Interviewer: The target is an HTH merR-type domain-containing protein: MQETFFTSKQAAKITGCTLRQLQYWREKGVVVPVISGTGTGRSLYYSRSDLVELAVMEYWLSVGLSFDLARQSLKMLKDKEPEFFNPEKARRWMLAWNSKMRSLKLLEFDLEDAIASLKSGQPVIPLWLDAIHEELTKRLVG

The starting design is a 65-residue minibinder: MTVIERLAERARREGFVLAGITYLVIKVAEYIEEHGENPDDFEEIEKIFQRAKKKNRRFKRILQQ

Modelled complex:
């Protein structure tokens, strides 16, 4: 039987995040789990879509993004792909340097554009949601 | 191990971010494609590595802002 909601401990184990990261991100409103129960029995439960957000955040940090940039990038993803939590509709993106704006922007992944940017000395960070979902699924089953 | 694999492993040990390692791999691959794989090219390959190290520091600054 596949679980629909996960405790903080389960979410951390599945996504590779630490419990401290989950607490901090809750406090900052980045990934906010559901509160279940009433009164003194309240518990925090992460949904499957919350786990995807955690996995994306963990990925951003693992490739060198600061928390603030990772948070901004997650917001861009949610704006551009509202169904990012659905593995059957997962798209491939990249954070690419925009020289005019002097910032990283989330664009659809394009291999030749990514290589060209890197060759010119500008960072490009791929986000392949299908790969994120595949890894998450492996950890849920395993 | 290939030259590219050894340099990528070195970069990983030296704390390069992913973008920096990818830049290094691209530049070394370009050099090998143009000049062939030659063991006497150590000094030129080292120059490429040092350039990639400078780019990696810039990538880190961008990613940490």
């Amino acid at each position: 039987m596949q679980e629909t909601f996960f405790t903080s401990k389960q979410a951390a184990k599945i996504t590779g995040c630490t419990l401290r990261q989950l607490q901090y991100w809750r406090e900052k409103g980045v990934v906010v789990p559901v509160i279940s129960g009433t009164g003194t029995g309240r518990s925090l439960y992460y949904s499957r879509s919350d786990l995807v957000e955690l996995a994306v955040m963990e990925y951003w940090l693992s490739v060198g993004l600061s928390f603030d940039l990772a948070r901004q990038s997650l917001k861009m993803l949610k704006d551009k792909e509202p169904e990012f939590f659905n593995p059957e509709k997962a798209r491939r993106w990249m954070l690419a340097w925009n020289s005019k704006m002097r910032s990283l922007k989330l664009l659809e992944f394009d291999l030749e554009d990514a290589i060209a940017s890197l060759k010119s000395g500008q960072p490009v960070i791929p986000l392949w949601l299908d790969a994120i979902h595949e890894e998450l699924t492996k950890r849920l089953v395993g | 191990m290939t030259v590219i694999e050894r340099l990528a492993e070195r970069a990983r040990r030296e704390g390069f971010v992913l973008a920096g390692i990818t830049y290094l791999v691209i530049k070394v691959a370009e050099y090998i494609e143009e000049h062939g794989e030659n063991p006497d090219d150590f000094e030129e390959i080292e120059k490429i590595f040092q350039r990639a190290k400078k780019k990696n520091r810039r990538f880190k600054r961008i990613l940490q802002q």

Where do they meet?

Designer: The binder's second and third helices cover a largely nonpolar site formed by target residues Val63 to Ser66, Trp97, Leu104, and Ile115 to Pro126. All structures and binding effects here are computed predictions, not measurements.

Interviewer: Binder Ala19, in helix 2, rests on target Pro123. Ala19→Phe: keep or toss?

Designer: Toss; predicted binding worsens. The mutant has no reliable pose, so I can only infer that the ring is too bulky here.

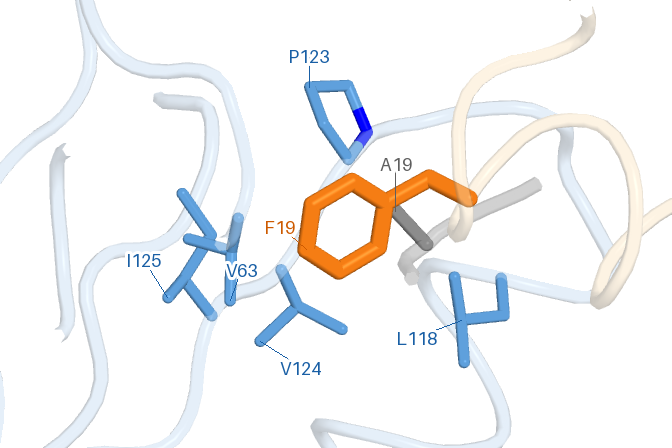
Ala19→Phe, with the old side chain gray, the new one orange, and target Val63, Leu118, Pro123, Val124 and Ile125 blue. Here and below, any dashes link polar atoms that lie close in one sampled model; the text counts only contacts that most of the models share.

Interviewer: Binder Ile26, also in helix 2, touches target Ile115, Leu118 and Lys119. What would you expect Ala19→Pro with Ile26→Val to do to binding?

Designer: Probably strengthen it, so this becomes the incumbent, our best so far. Pro19 touches target Pro123 and Ile125, Val26 keeps only Lys119, and binder Leu18 gains a backbone hydrogen bond with target Val63. Proline's compact ring may fit well, but this mutant cannot separate the two mutations.

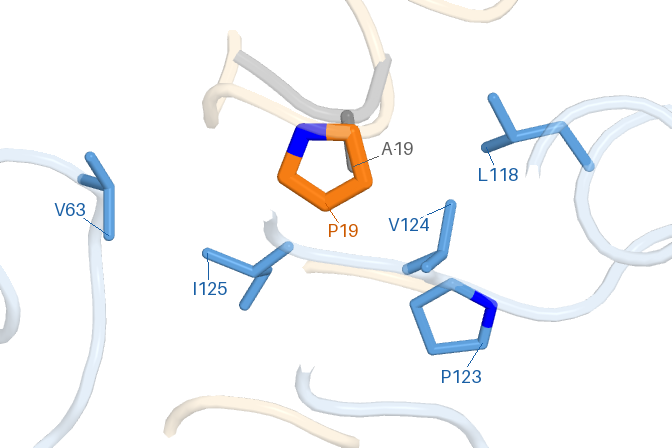
Ala19→Pro beside target Val63, Leu118, Pro123, Val124 and Ile125.

Interviewer: Binder Arg12, in helix 1, has no lasting target contact, while Val26 touches target Lys119. What's the verdict on Arg12→Ile with Val26→Leu?

Designer: Unfavorable: weaker predicted binding. Leu26 reaches target Ile115 and Leu118 but leaves Lys119, and Ile12 stays unengaged. Either mutation could be responsible, and neither stays.

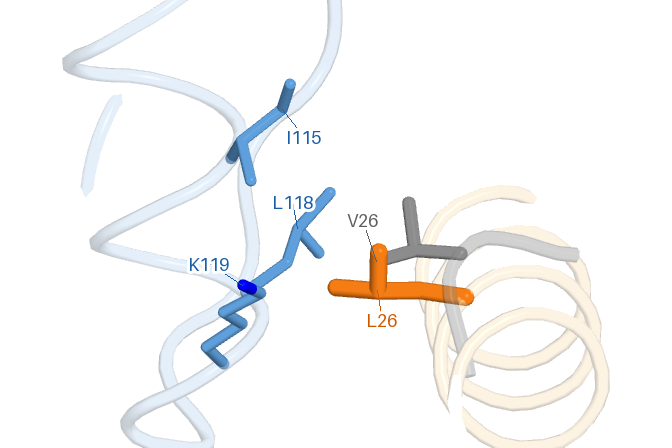
Val26→Leu beside target Ile115, Leu118 and Lys119.

Interviewer: With Val26 still against target Lys119, does Val26→Ile alone make a better binder than the incumbent?

Designer: Yes, it's predicted to be better, and it stays. Ile26 touches target Ile115 and Lys119, and binder Tyr23 regains Lys119. The extra carbon probably improves packing against the target helix. Only Ala19→Pro now differs from the start, which credits proline with the earlier gain.

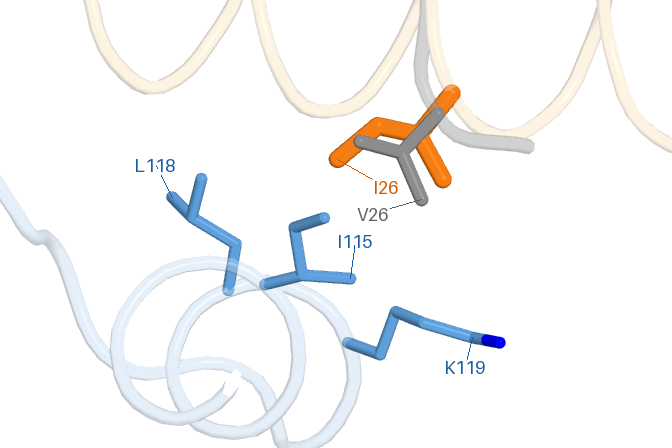
Val26→Ile beside target Ile115, Leu118 and Lys119.

Interviewer: Binder Leu18, in helix 2, lies against target Val63, their backbones hydrogen-bonded. How does Leu18→Tyr compare with the incumbent?

Designer: Its predicted affinity falls short. Tyr18 keeps those contacts and adds target Pro126, while binder Arg58 bonds to target Gln122. However, binder Tyr23 loses target Leu118 and Lys119, and Ile26 loses target Ile115. The larger ring may displace the rest of the helix.

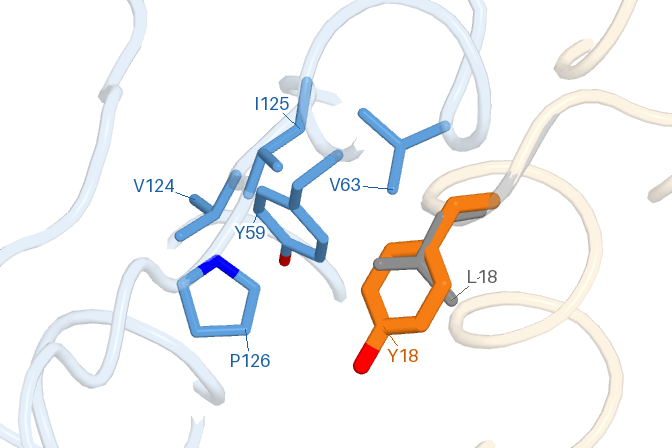
Leu18→Tyr beside target Tyr59, Val63, Val124, Ile125 and Pro126.

Interviewer: Binder Leu63, in helix 3, nestles against target Gly64, Leu65 and Ile125, sharing a backbone hydrogen bond with Ser66. Leu63→Gln: keep or toss?

Designer: Toss; predicted binding worsens sharply, and no dependable pose emerges. A polar amide probably suits this greasy patch poorly, since burying it costs hydrogen bonds to water.

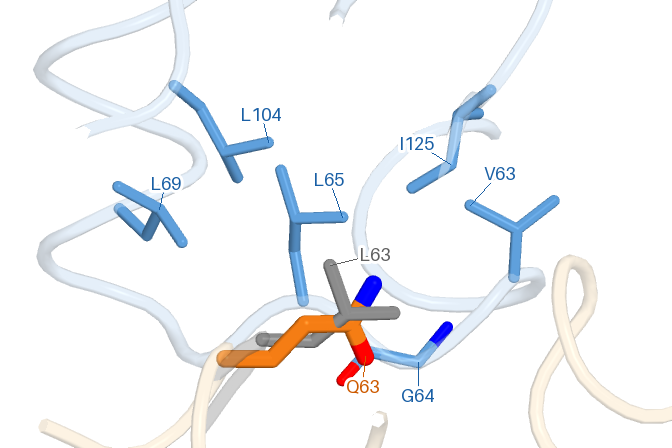
Leu63→Gln laid onto the incumbent's pose, with target Val63, Gly64, Leu65, Leu69, Leu104 and Ile125.

Interviewer: Next door, binder Gln64 hydrogen-bonds to the backbone of target Gly64. What would you expect Gln64→Tyr to do to binding?

Designer: Probably weaken it. Tyr64 leans on that glycine without the hydrogen bond, suggesting that packing does not repay the lost polar contact.

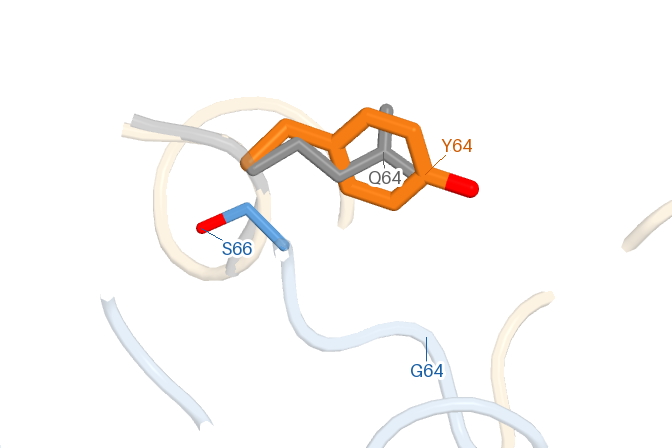
Gln64→Tyr beside target Gly64 and Ser66.

Interviewer: Binder Pro19 sits against target Pro123 and Ile125. What's the verdict on Pro19→Ser?

Designer: Unfavorable: much weaker predicted binding. Ser19 keeps target Pro123 and hydrogen-bonds to the Val124 backbone, but loses Ile125. Binder Val17 and Leu63 both lose target Gly64, and Leu18 loses its backbone bond. Proline's rigid, nonpolar ring may hold these neighboring contacts in place.

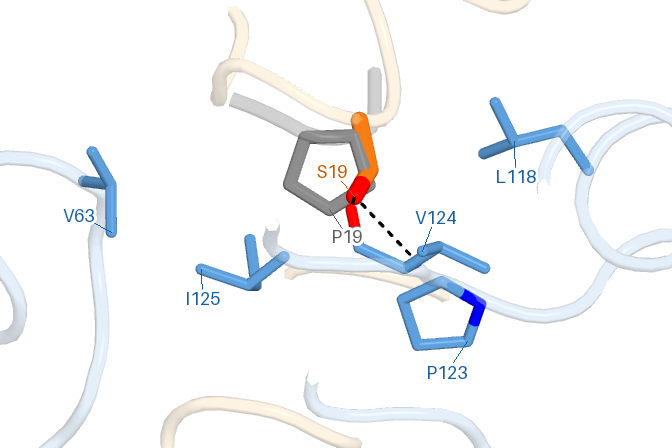
Pro19→Ser beside target Val63, Leu118, Pro123, Val124 and Ile125.

Interviewer: Binder Leu18 contacts target Val63, and Gln64 bonds to target Gly64. Does Leu18→Ala with Gln64→Phe beat the incumbent?

Designer: No, it's predicted to be a far poorer binder, with no trustworthy pose. Alanine offers less packing surface and phenylalanine cannot make glutamine's hydrogen bond, but their shares of the loss are unknown.

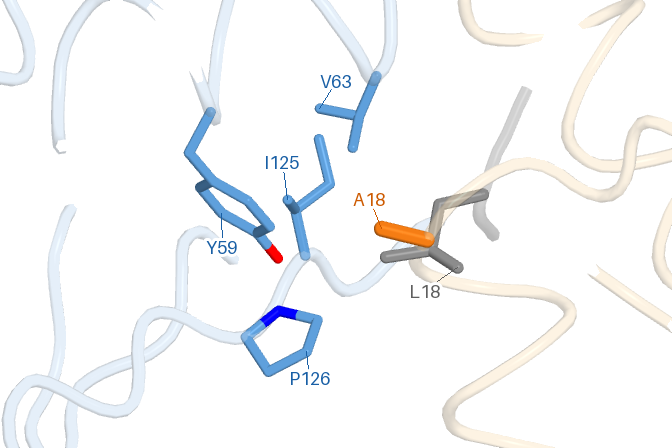
Leu18→Ala beside target Tyr59, Val63, Ile125 and Pro126.

Interviewer: Binder Lys55, in helix 3, only grazes target Gly121. What is the expected affinity change for Lys55→Ala?

Designer: None to speak of, so the incumbent stands. Ala55 makes no consistent contact, and binder Tyr23 loses target Lys119. Lys55 seems to contribute little from the interface's edge.

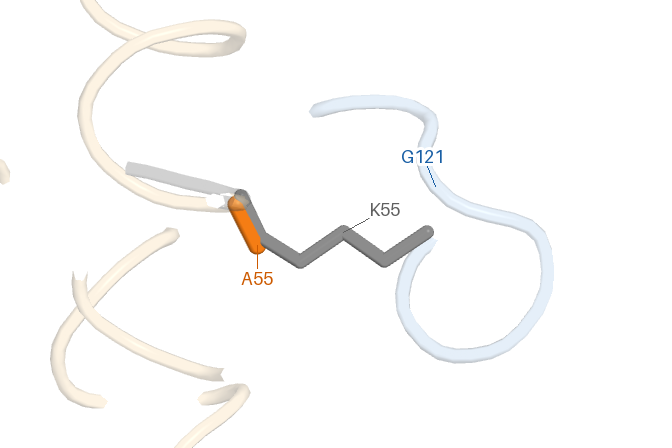
Lys55→Ala beside target Gly121.

Interviewer: Binder Ile62, in helix 3, fits against target Trp97, Leu104 and Pro123. How does Ile62→Trp compare with the incumbent?

Designer: It falls far short in predicted affinity. Trp62 leaves target Trp97 and Leu104 and lies along Gly121, Gln122 and Pro123. Binder Leu18 gains target Pro126, but Arg58 loses its hydrogen bond to target Gly121. The indole probably cannot fit where isoleucine sits.

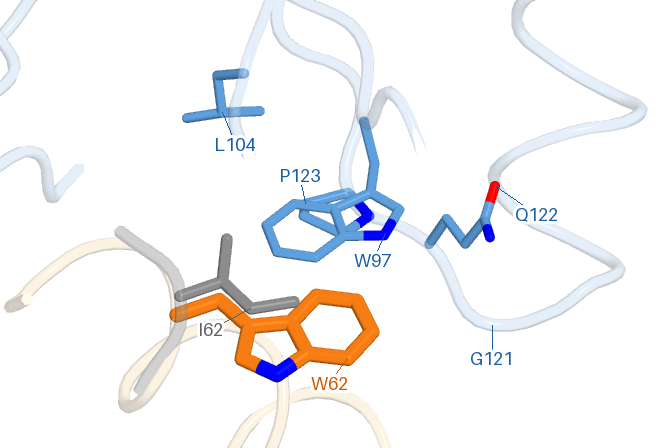
Ile62→Trp beside target Trp97, Leu104, Gly121, Gln122 and Pro123.

Interviewer: Binder Thr22, in helix 2, touches target Leu118. Thr22→Leu: keep or toss?

Designer: Keep; predicted binding improves. Leu22 spans target Leu118 and Pro126, although binder Tyr23 loses Leu118 and Lys119. A longer side chain with no hydroxyl likely matches this nonpolar surface better.

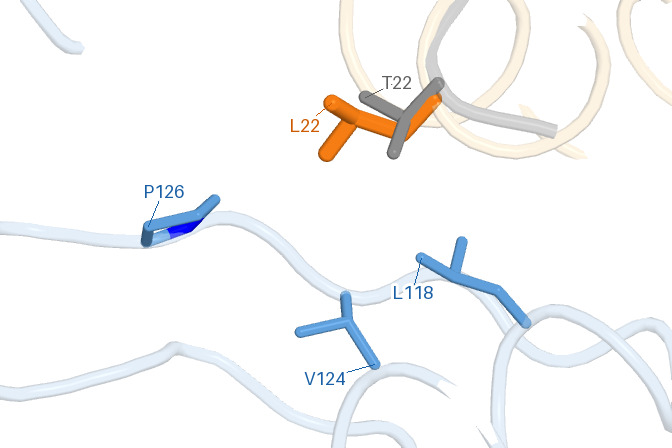
Thr22→Leu beside target Leu118, Val124 and Pro126.

Interviewer: Binder Leu63 now touches target Gly64, Leu65, Pro123 and Ile125 and bonds to Ser66, while binder Gln64 just brushes Gly64 and Ser66. What would you expect Leu63→Trp with Gln64→Val to do to binding?

Designer: Probably weaken it greatly. The binder's placement becomes uncertain. Tryptophan may overcrowd leucine's niche, but valine, a poor helix former, could also contribute.

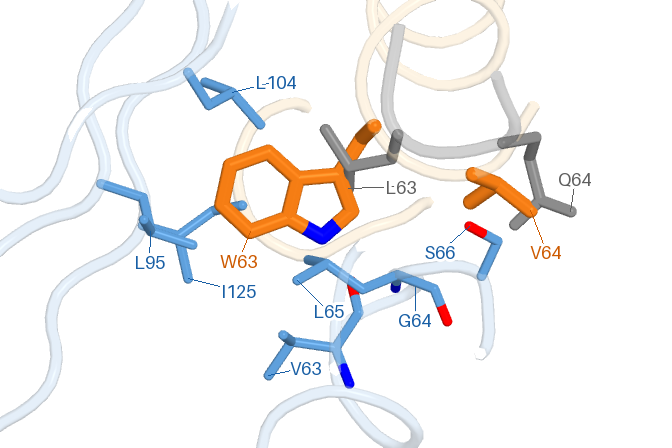
Leu63→Trp and Gln64→Val laid onto the incumbent's pose, with target Val63, Gly64, Leu65, Ser66, Leu95, Leu104 and Ile125.

Interviewer: Binder Lys27, in helix 2, has no persistent target contact in the incumbent. What's the verdict on Lys27→Glu?

Designer: Favorable: stronger predicted binding, so it carries forward. Glu27 makes no persistent contact either, but binder Tyr23 regains target Leu118 and Lys119, and binder Phe59 regains Leu118. One possible reason is that a negative charge suits the neighborhood of target Lys119 better than a positive one.

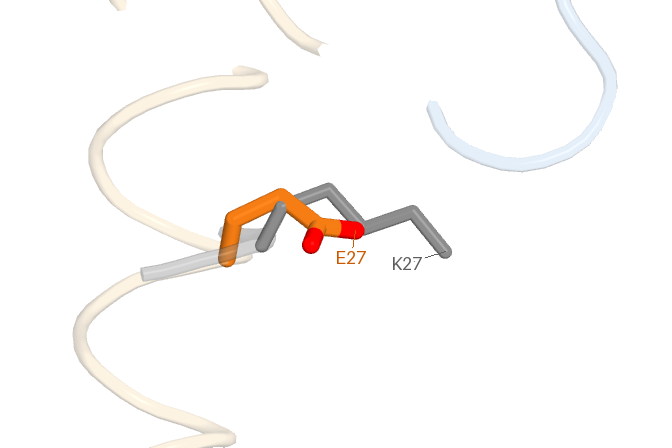
Lys27→Glu, with no target residue close enough to draw.

Interviewer: Binder Gln50, in helix 3, sits clear of the target. Does Gln50→Glu make a better binder?

Designer: No, they're predicted to be on par, so glutamine stays. Glu50 also sits clear, suggesting that negative charge does not help just anywhere.

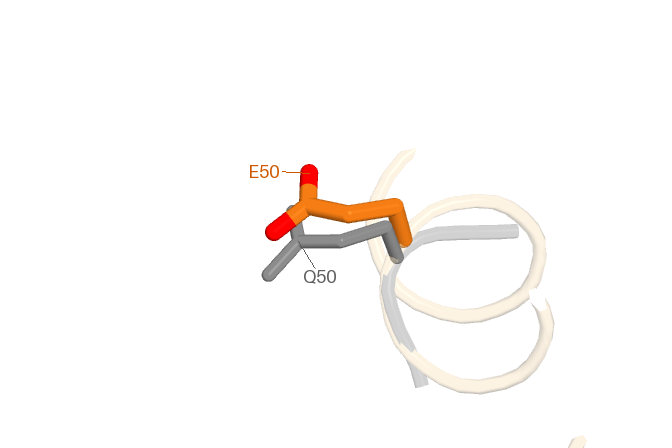
Gln50→Glu, with no target residue close enough to draw.

Interviewer: Binder Val17, in the loop before helix 2, touches target Gly64. What is the expected affinity change for Val17→Asn?

Designer: None to speak of, and valine stays. Asn17 skims target Val63 and Gly64. Binder Lys55 gains a hydrogen bond to the backbone of target Lys119, while Leu22 loses target Leu118 and Ile26 loses target Leu118 and Lys119. These changes may offset each other.

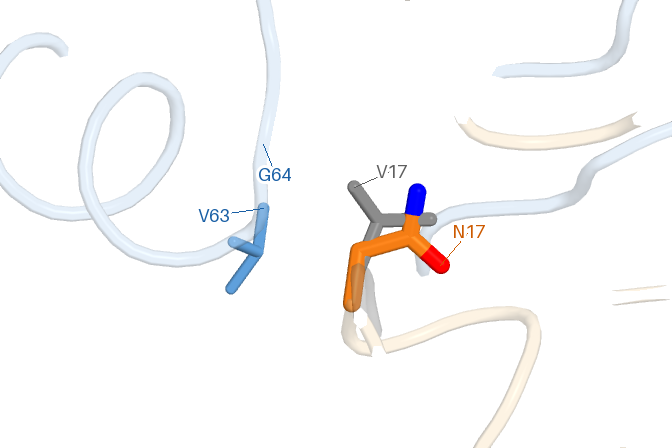
Val17→Asn beside target Val63 and Gly64.

Interviewer: Binder Pro19 still rests on target Pro123 and Ile125. How does Pro19→Thr compare with the incumbent?

Designer: Its predicted affinity falls short. Like serine, Thr19 keeps target Pro123 and bonds to the Val124 backbone but loses Ile125. Binder Lys55 and Arg58 gain contacts with target Gly121 and Gln122, respectively. Yet Val17 loses target Gly64, Leu18 its backbone bond, and Leu22 target Leu118. Again, a hydroxyl seems a poor trade for proline's shape.

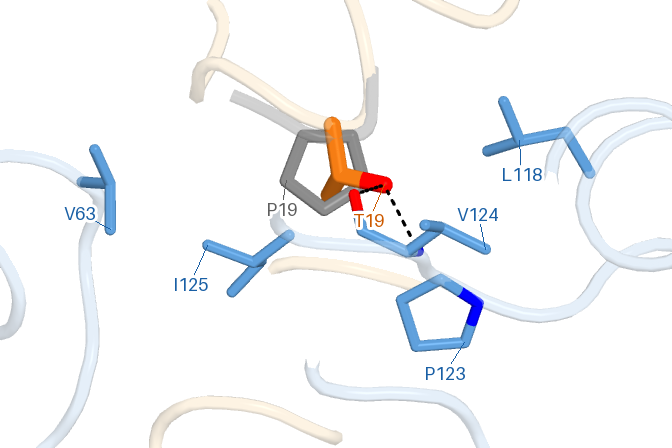
Pro19→Thr beside target Val63, Leu118, Pro123, Val124 and Ile125.

Interviewer: Which design ranks highest overall?

Designer: The one carrying Ala19→Pro, Thr22→Leu and Lys27→Glu, predicted to bind far better than the start: MTVIERLAERARREGFVLPGILYLVIEVAEYIEEHGENPDDFEEIEKIFQRAKKKNRRFKRILQQ

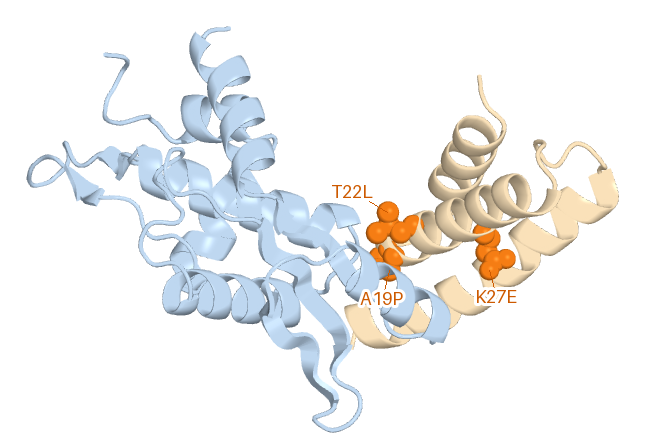
The final complex, with the target pale blue, the binder pale orange, and side chains differing from the start as orange spheres.

Interviewer: What does this target want from a binder?

Designer: The predictions favor nonpolar side chains of fitting size. On binder helix 2, that means Leu18 against target Val63, Pro19 against Pro123 and Ile125, Leu22 across Leu118 and Pro126, and Ile26 along Ile115, Leu118 and Lys119. On helix 3, they favor aliphatic Ile62 by target Trp97 and Leu63 by target Leu65 and Ile125. The binder's aromatic Tyr23 and Phe59 add packing, though no mutant tests them.

Polar contacts border this core. Binder Glu30 forms a salt bridge with target Lys119, and glutamate is preferred to lysine at nearby binder position 27. Binder Arg58 and Gln64 bond to the target's backbone, while the binder's own backbone bonds to target Val63 and Ser66.

The predictions disfavor aromatic rings at binder positions 18, 19, 62 and 64, and polar replacements for Pro19 or Leu63. Here, a new contact seldom helps when it costs the close fit around it.